Side-chain swaps in a minibinder against the NUDIX protein YjhB

The binder covered a surface of Oscillospiraceae YjhB, a NUDIX-family ADP-ribose pyrophosphatase, made of a glutamate-rich helix, nearby strands, and loops bearing both polar and hydrophobic side chains. Nothing was measured in the lab: all structures and outcomes were computed predictions.

Target sequence: MAQEKRILGAAVSIICGDDGRILLVKRCDCGKWGIPGGLMEYGETLEQTAVREAKEETGLDIAVDALCGVYSGFISRSTGNQPITASFIAHITGGELFCDHIETDELAWFGRDELPEIYSEQHKAMLHDFFDGARGVWR

Starting binder, 63 residues: QLPEVMREHHLRKLNRAIRQFAPELPEVELDELTPADRRAAALFREWPGDGKVEEVKEYLRRR

Co-folded model of the target and the binder:
Amino acid sequence: MAQEKRILGAAVSIICGDDGRILLVKRCDCGKWGIPGGLMEYGETLEQTAVREAKEETGLDIAVDALCGVYSGFISRSTGNQPITASFIAHITGGELFCDHIETDELAWFGRDELPEIYSEQHKAMLHDFFDGARGVWR
Amino acid sequence: QLPEVMREHHLRKLNRAIRQFAPELPEVELDELTPADRRAAALFREWPGDGKVEEVKEYLRRR
Repeated sequence: MAQEKRILGAAVSIICGDDGRILLVKRCDCGKWGIPGGLMEYGETLEQTAVREAKEETGLDIAVDALCGVYSGFISRSTGNQPITASFIAHITGGELFCDHIETDELAWFGRDELPEIYSEQHKAMLHDFFDGARGVWR
Repeated sequence: QLPEVMREHHLRKLNRAIRQFAPELPEVELDELTPADRRAAALFREWPGDGKVEEVKEYLRRR
């Protein structure tokens, strides 16, 4: 492959509802669930990335309340890229849930004991840390 | 507003895949983005989880 392996910035948002449940997104490509988020665009902060990706993937406007953790130990098997991902804790400030059925098949709220099948070991770790009350961890 | 946001999201993903796997191709503009482009972009995930990257590479070879 002619492409250089890359270290990338990324952010996800654990969007909390009023009852302590969190919003997850179901991927069309595998039928499994994940935390909304994505890669930084040049010129963004990680917080800005989390807010933009939440709007794009869920339709919601959010505000970040805290950093749950930073996660850097995952390397993509297919691209060779290695993201450094911030996992933020956030609340809803507006917007309405929207699902495009092209990339995301479903949006739903889950509590700790209701978690569905998660497509990523990194996201599993983020959720475990969140429900354990973690703030500012790194992995 | 939301449909346009999602078109921009898919455009960015397609152009990231072009830069990584087919840099000889010109990047796509928003008004050139086709439904097939959007479906291919949705398969490209750089993190976490890899999506169906080989299908994206094949799509770009034909485009």

The binder's first helix set His9, Arg12, Lys13 and Arg16 against an acidic patch formed by target Glu41, Glu56 and Glu103. Its second helix passed target Ile102, and the following loop reached toward target Arg27, Ser76 and Tyr119. Each round made swaps in the best design so far, called the template.

Round 1 tried R38Y, and in its presence predicted binding appeared enhanced. Arg38, in the binder's second helix, had only grazed target Ile102, whereas tyrosine packed against it. An aromatic ring probably made a better partner for this hydrophobic side chain. Elsewhere, binder Trp47 gained contact with target His123, and binder Met6 lost target Asp100. This variant became the template.

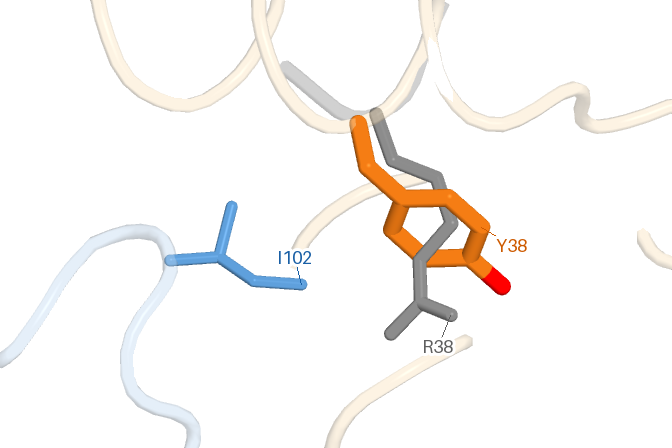
R38Y beside target Ile102, with the old side chain in gray, the new one in orange and the target in blue. Dashes in these pictures mark polar contacts in a single prediction; only those that persist from model to model count as bonds in the text.

In round 2, predicted affinity for the R12E variant went down sharply. Arg12, in the binder's first helix, had rested against target Glu41 and formed a salt bridge with target Glu56, despite the target's Arg52 nearby. The variant could not be placed with confidence, plausibly because it put a negative charge beside two glutamates. The template stayed.

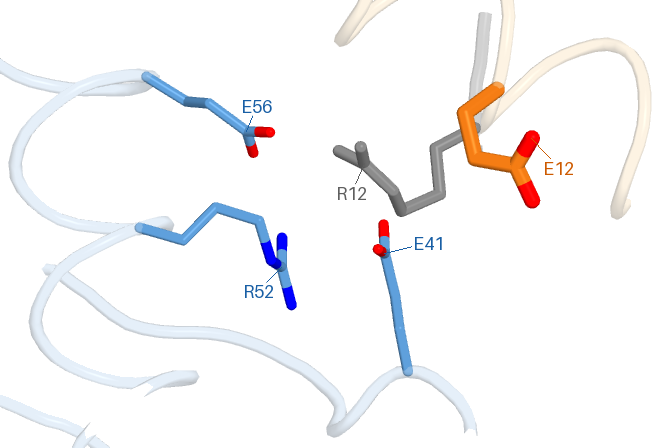
R12E with target Glu41, Arg52 and Glu56.

In round 3, modelled engagement of the target by the A42L variant waned. Ala42, in the binder's second helix, had sat snugly against target Ile102 and Glu103. The larger leucine only brushed them, and binder Trp47 lost target Gln122 and His123, although a few contacts appeared elsewhere. The spot seemed to suit a small side chain, and alanine was retained.

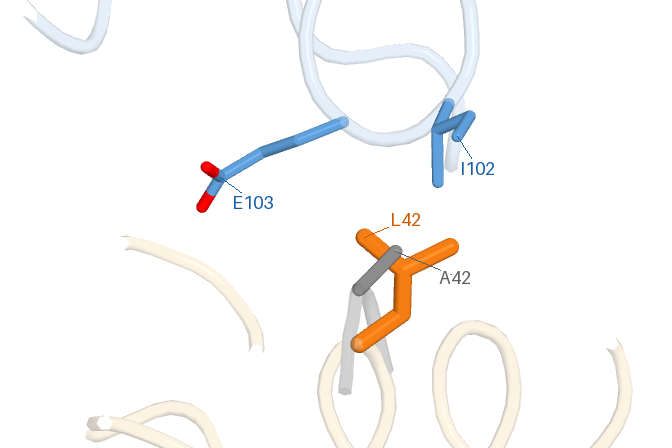
A42L with target Ile102 and Glu103.

Round 4 combined M6Y, R16M, R45H and E46D, and the predicted interaction was greatly weakened, leaving no reliable pose. Binder Met6 had touched target Phe98, and binder Glu46 had hydrogen-bonded to target Thr79 and Asn81. Binder Arg16 had formed a salt bridge with target Glu41, as had binder Arg45 with target Asp29 and Glu103. Lost charge pairing may have mattered, but no single swap could be blamed, and none was kept.

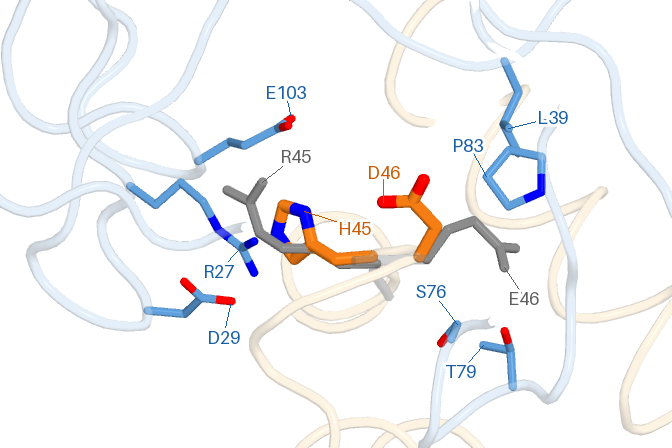
R45H and E46D among target residues including Arg27, Asp29, Thr79 and Glu103.

In round 5, L2V was predicted to render the binder far less sticky toward the target. Leu2, near the binder's amino terminus, had lain against target Phe98 and Asp100. Valine is also hydrophobic but is shorter and branches nearer the backbone, so it may have lacked the reach. No dependable pose emerged to check this, and the swap was dropped.

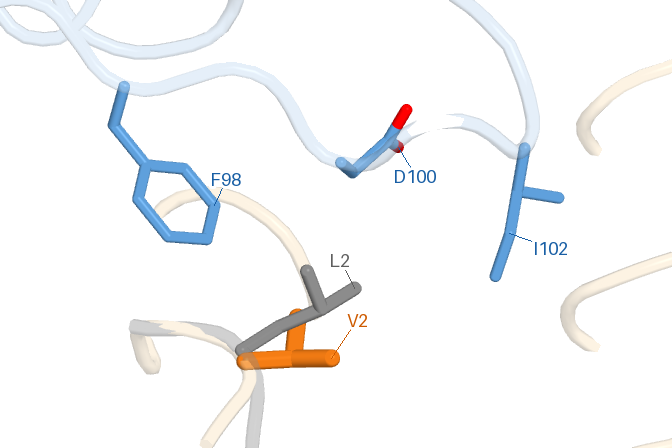
L2V with target Phe98, Asp100 and Ile102.

With P3W in round 6, computed binding appeared greatly diminished. Pro3, just ahead of the binder's first helix, had also leaned on target Phe98. Tryptophan added bulk and removed proline's backbone restraint, either of which might explain why the binder no longer had a well-defined position. The template was unchanged.

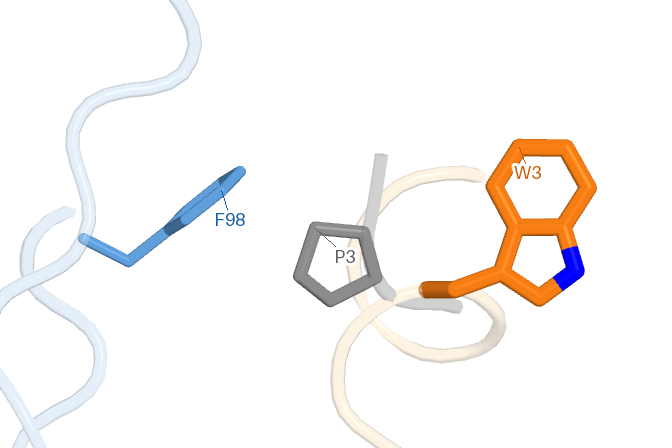
P3W with target Phe98.

Round 7 brought A42H, R45W, E46L and V53N together, and predicted affinity fell steeply. The swaps enlarged the binder's small residue beside target Ile102 and removed the charged groups that had bonded to target Asp29, Glu103, Thr79 and Asn81. They also replaced binder Val53, a third-helix contact with target Ser78. Their effects could not be separated, the pose was uncertain, and the set was discarded.

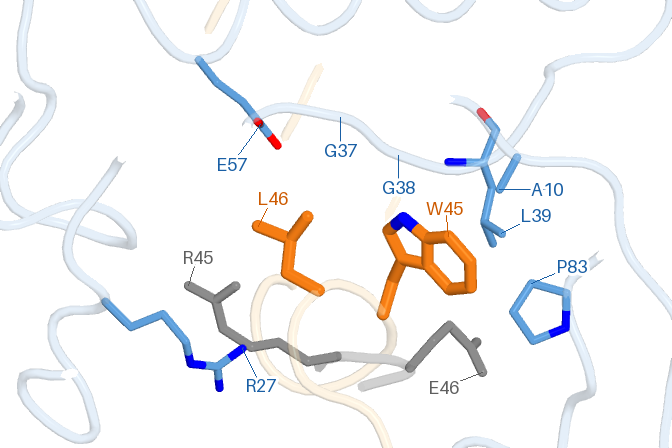
R45W and E46L among target residues including Arg27, Leu39, Glu57 and Pro83.

In round 8, modelled engagement waned with F21Y, E29P, K52P and V53N. Binder Phe21 had touched target Gln3, but tyrosine found no stable partner, and binder Asn53 only skimmed target Ser78 and Thr79. Binder positions 29 and 52 made no lasting target contact before or after, so any effect of the prolines presumably came through the backbone. None of these swaps was carried forward.

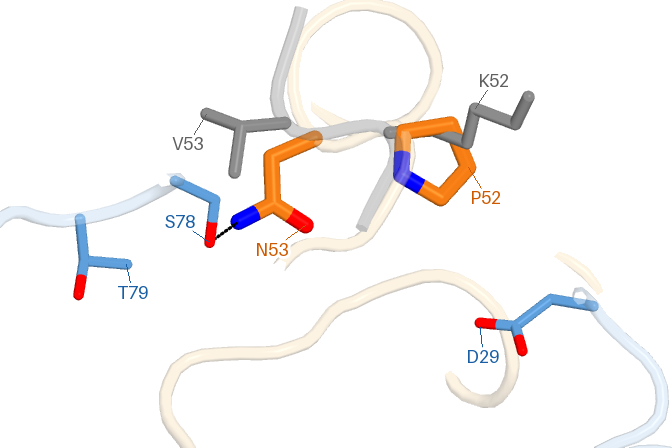
V53N and K52P with target Asp29, Ser78 and Thr79.

In round 9, with L2M, H9R, E46N and W47S, the predicted interaction was weakened. Binder Arg9 formed salt bridges with target Glu53, Glu56, Glu57 and Glu103. However, binder Met2 lost target Phe98 and Asp100, binder Asn46 kept a hydrogen bond only to target Asn81, and binder Ser47 traded tryptophan's broad packing for a backbone hydrogen bond to target Arg27. The new salt bridges apparently did not make up for the losses, and the template stood.

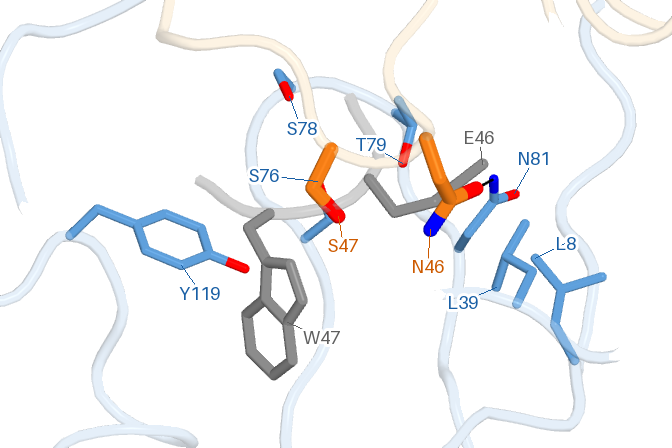
E46N and W47S among target residues including Leu39, Thr79, Asn81 and Tyr119.

In round 10, L2F, R39E, E46R and W47M left the binder much less sticky in the prediction, with no trustworthy pose. Binder Arg39 had hardly reached target Ile102, but the other positions had been well engaged: binder Leu2 with target Phe98, binder Glu46 with target Thr79 and Asn81, and binder Trp47 with target Phe74 and Ser120. The cause was unresolved, and the variant was set aside.

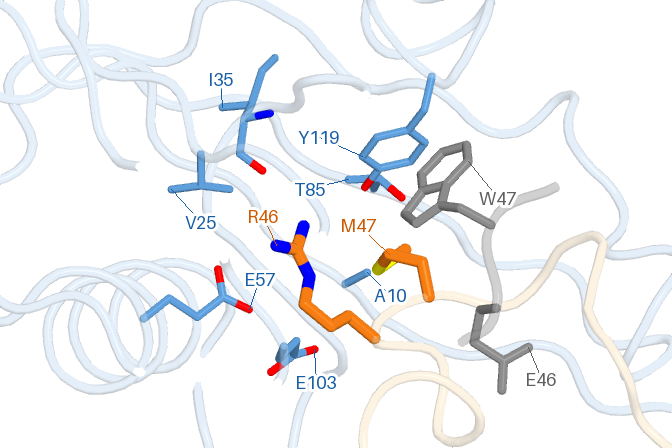
E46R and W47M laid onto the template's pose, with target residues including Glu57, Glu103 and Tyr119.

In the presence of V5L, R12L, A42P and E46V, in round 11, predicted binding appeared severely diminished. Binder Val5 had touched target Lys55 and Glu56. Hydrophobic side chains at binder positions 12 and 46 could not reproduce the salt bridge to target Glu56 or the hydrogen bonds to target Thr79 and Asn81, and proline may have strained the binder's second helix. No convincing pose distinguished these possibilities, and the template remained.

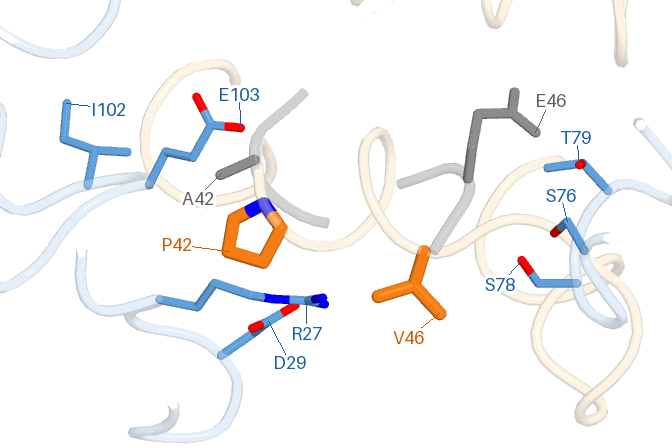
E46V and A42P laid onto the template's pose, with target residues including Ser76, Thr79, Ile102 and Glu103.

In round 12, predicted affinity for the R12H variant dropped sharply, and its placement was uncertain. Histidine is shorter than arginine and mostly neutral, making it a poor salt-bridge partner for target Glu56. Together with R12E, this suggested that avoiding a negative charge was not enough, and that arginine's positive charge, reach or both mattered. Binder Arg12 stayed.

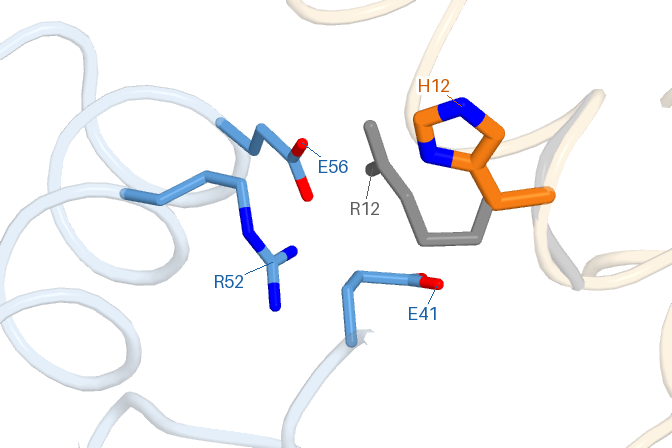
R12H with target Glu41, Arg52 and Glu56.

Round 13 tested L2M, R12Y, V53E and K57A, and computed engagement fell away markedly, with no settled pose. Binder Leu2 and Val53 had contacted target Phe98 and Ser78 respectively, while binder Lys57 had scarcely met target Gln3. Given the single swaps at binder position 12, losing that arginine was a plausible cause, though it was not isolated here. Nothing was retained.

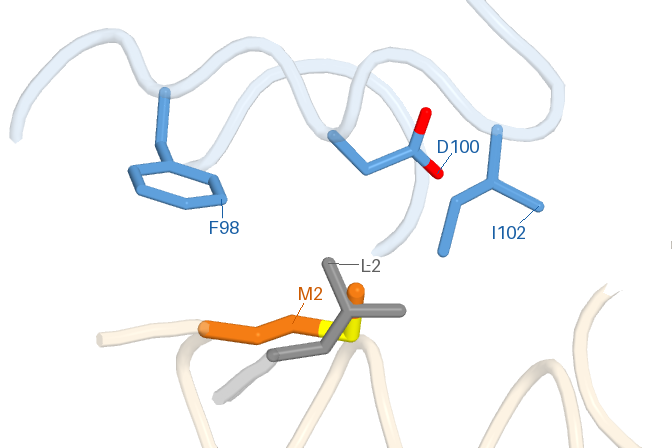
L2M with target Phe98, Asp100 and Ile102.

Round 14 combined V5Y, F21Y, R45Y and W47E, and the predicted interaction was greatly strengthened. Binder Tyr5 kept valine's contacts with target Lys55 and Glu56 and extended to target Gly59, while binder Tyr21 made only glancing contacts. Binder Tyr45 gave up arginine's salt bridges but still lay against target Arg27 and Glu103, packed against target Asp29 and hydrogen-bonded to target Glu103, without putting a positive charge next to the target's arginine.

In the same loop, binder Glu47 lost tryptophan's contacts with target Gln122 and His123 but fitted against target Phe74, Tyr119 and Ser120. It hydrogen-bonded to that serine and, through its backbone, to target Arg27. Binder Arg16 also gained a hydrogen bond to the backbone of target Leu39. Less repulsion in the loop and added hydrogen bonds may both have helped, but the credit belonged to the whole set, which became the template with R38Y retained.

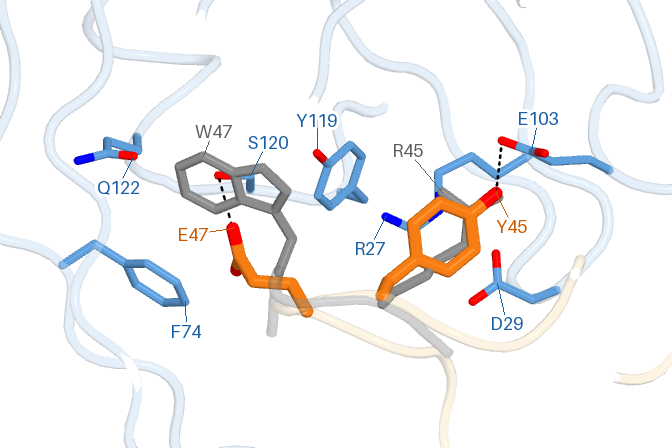
W47E and R45Y among target residues including Arg27, Asp29, Phe74, Glu103 and Ser120.

In round 15, E46D rendered the modelled binder far less sticky. Binder Glu46 had hydrogen-bonded to target Thr79 and Asn81 through its side chain and to target Ser76 and Ser78 through its backbone. Aspartate merely rested against target Leu39, and binder Gln20 and Phe44 lost target Thr79 as well. Aspartate has the same charge but is one carbon shorter, so reach appeared to hold this network together. Glutamate was kept.

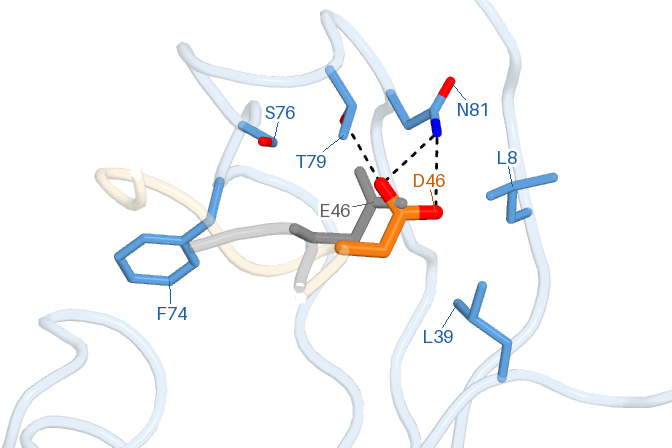
E46D among target residues including Leu39, Ser76, Thr79 and Asn81.

With K13Y, P23L, E46R and E47I in round 16, predicted binding appeared much diminished, and no credible pose was found. Binder Pro23 had had no regular target partner. The other swaps removed binder Lys13, which had paired with target Glu103, and both loop glutamates, which had bonded to target Thr79, Asn81 and Ser120. Those polar losses were the likelier explanation, and the template was left alone.

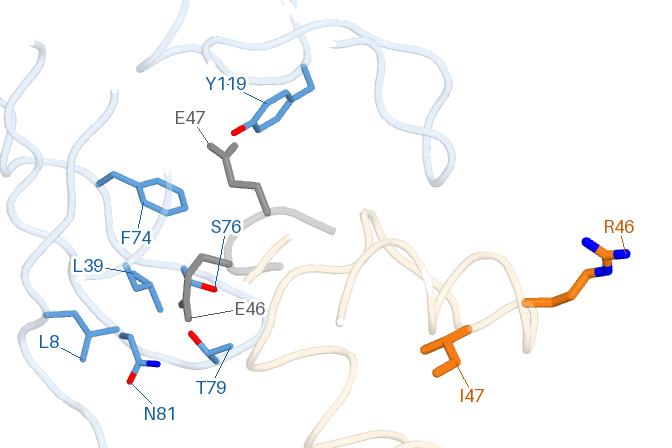
E46R and E47I laid onto the template's pose, with target residues including Phe74, Thr79, Asn81 and Tyr119.

In round 17, predicted affinity for the Q20Y variant went down. Gln20, late in the binder's first helix, had hydrogen-bonded to target Asn81 and the backbone of target Thr79. Tyrosine leaned on target Arg6 instead, binder Phe44 and Glu46 lost their packing with target Thr79, and binder Tyr45 lost its hydrogen bond to target Glu103. The amide seemed a better match for this polar loop, and it stayed.

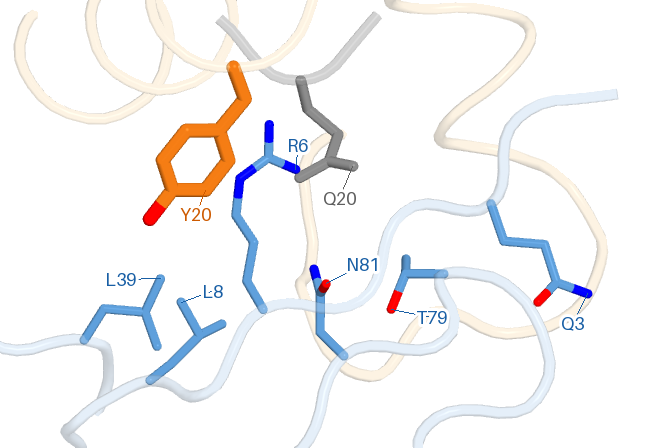
Q20Y among target residues including Arg6, Thr79 and Asn81.

In round 18, with H9K, R12K, E46S and V53S, modelled engagement waned drastically, leaving the pose unresolved. Binder His9 had hydrogen-bonded to target Glu56 and Glu103, whereas binder Val53 had only brushed target Ser78. Lysine kept the charge of binder Arg12 but not its broad guanidinium group, and serine lacked the reach of binder Glu46. Any of these changes could have contributed, and none was adopted.

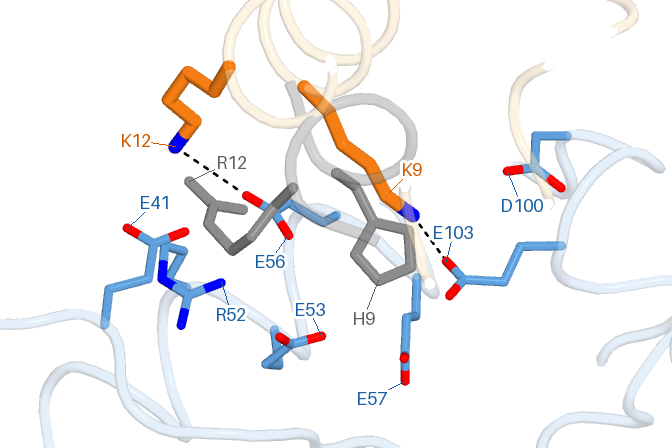
H9K and R12K among target residues including Glu41, Glu56, Glu57 and Glu103.

The best design overall came from round 14 and carried V5Y, F21Y, R38Y, R45Y and W47E. Its interface was modelled with confidence, and its predicted binding was far better than that of the starting design.

Final binder: QLPEYMREHHLRKLNRAIRQYAPELPEVELDELTPADYRAAALFYEEPGDGKVEEVKEYLRRR

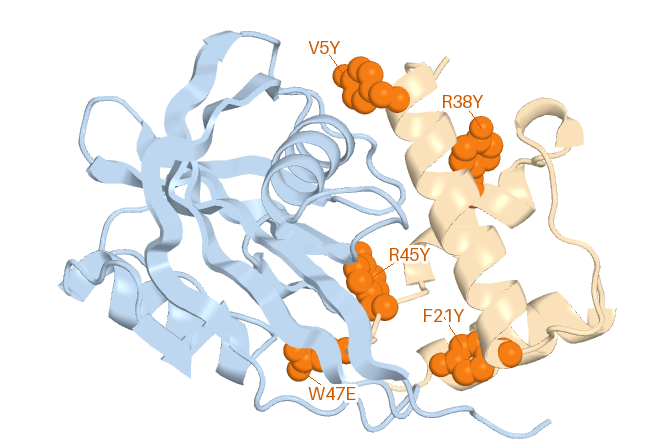
The final complex, with the target in pale blue, the binder in pale orange and the side chains that differ from the start as orange spheres.

Against this target, the predictions favored a binder helix presenting His9, Arg12, Lys13 and Arg16 to the acidic patch at target Glu41, Glu56 and Glu103. The evidence was strongest for binder Arg12, since every variant lacking it fared far worse. At the target loop from Ser76 to Asn81, they favored hydrogen-bonding side chains of sufficient length, namely glutamate at binder position 46 and glutamine at 20.

Around target Phe98 and Ile102, the predictions favored well-fitted packing by binder Leu2, Pro3, an aromatic Tyr38 and a small Ala42. Tyrosines at binder positions 5, 21 and 45 and glutamate at 47 were supported only as a group. The changes to avoid in the binder were replacing Arg12, shortening Glu46 or Leu2, and adding bulk at positions 3, 20 or 42.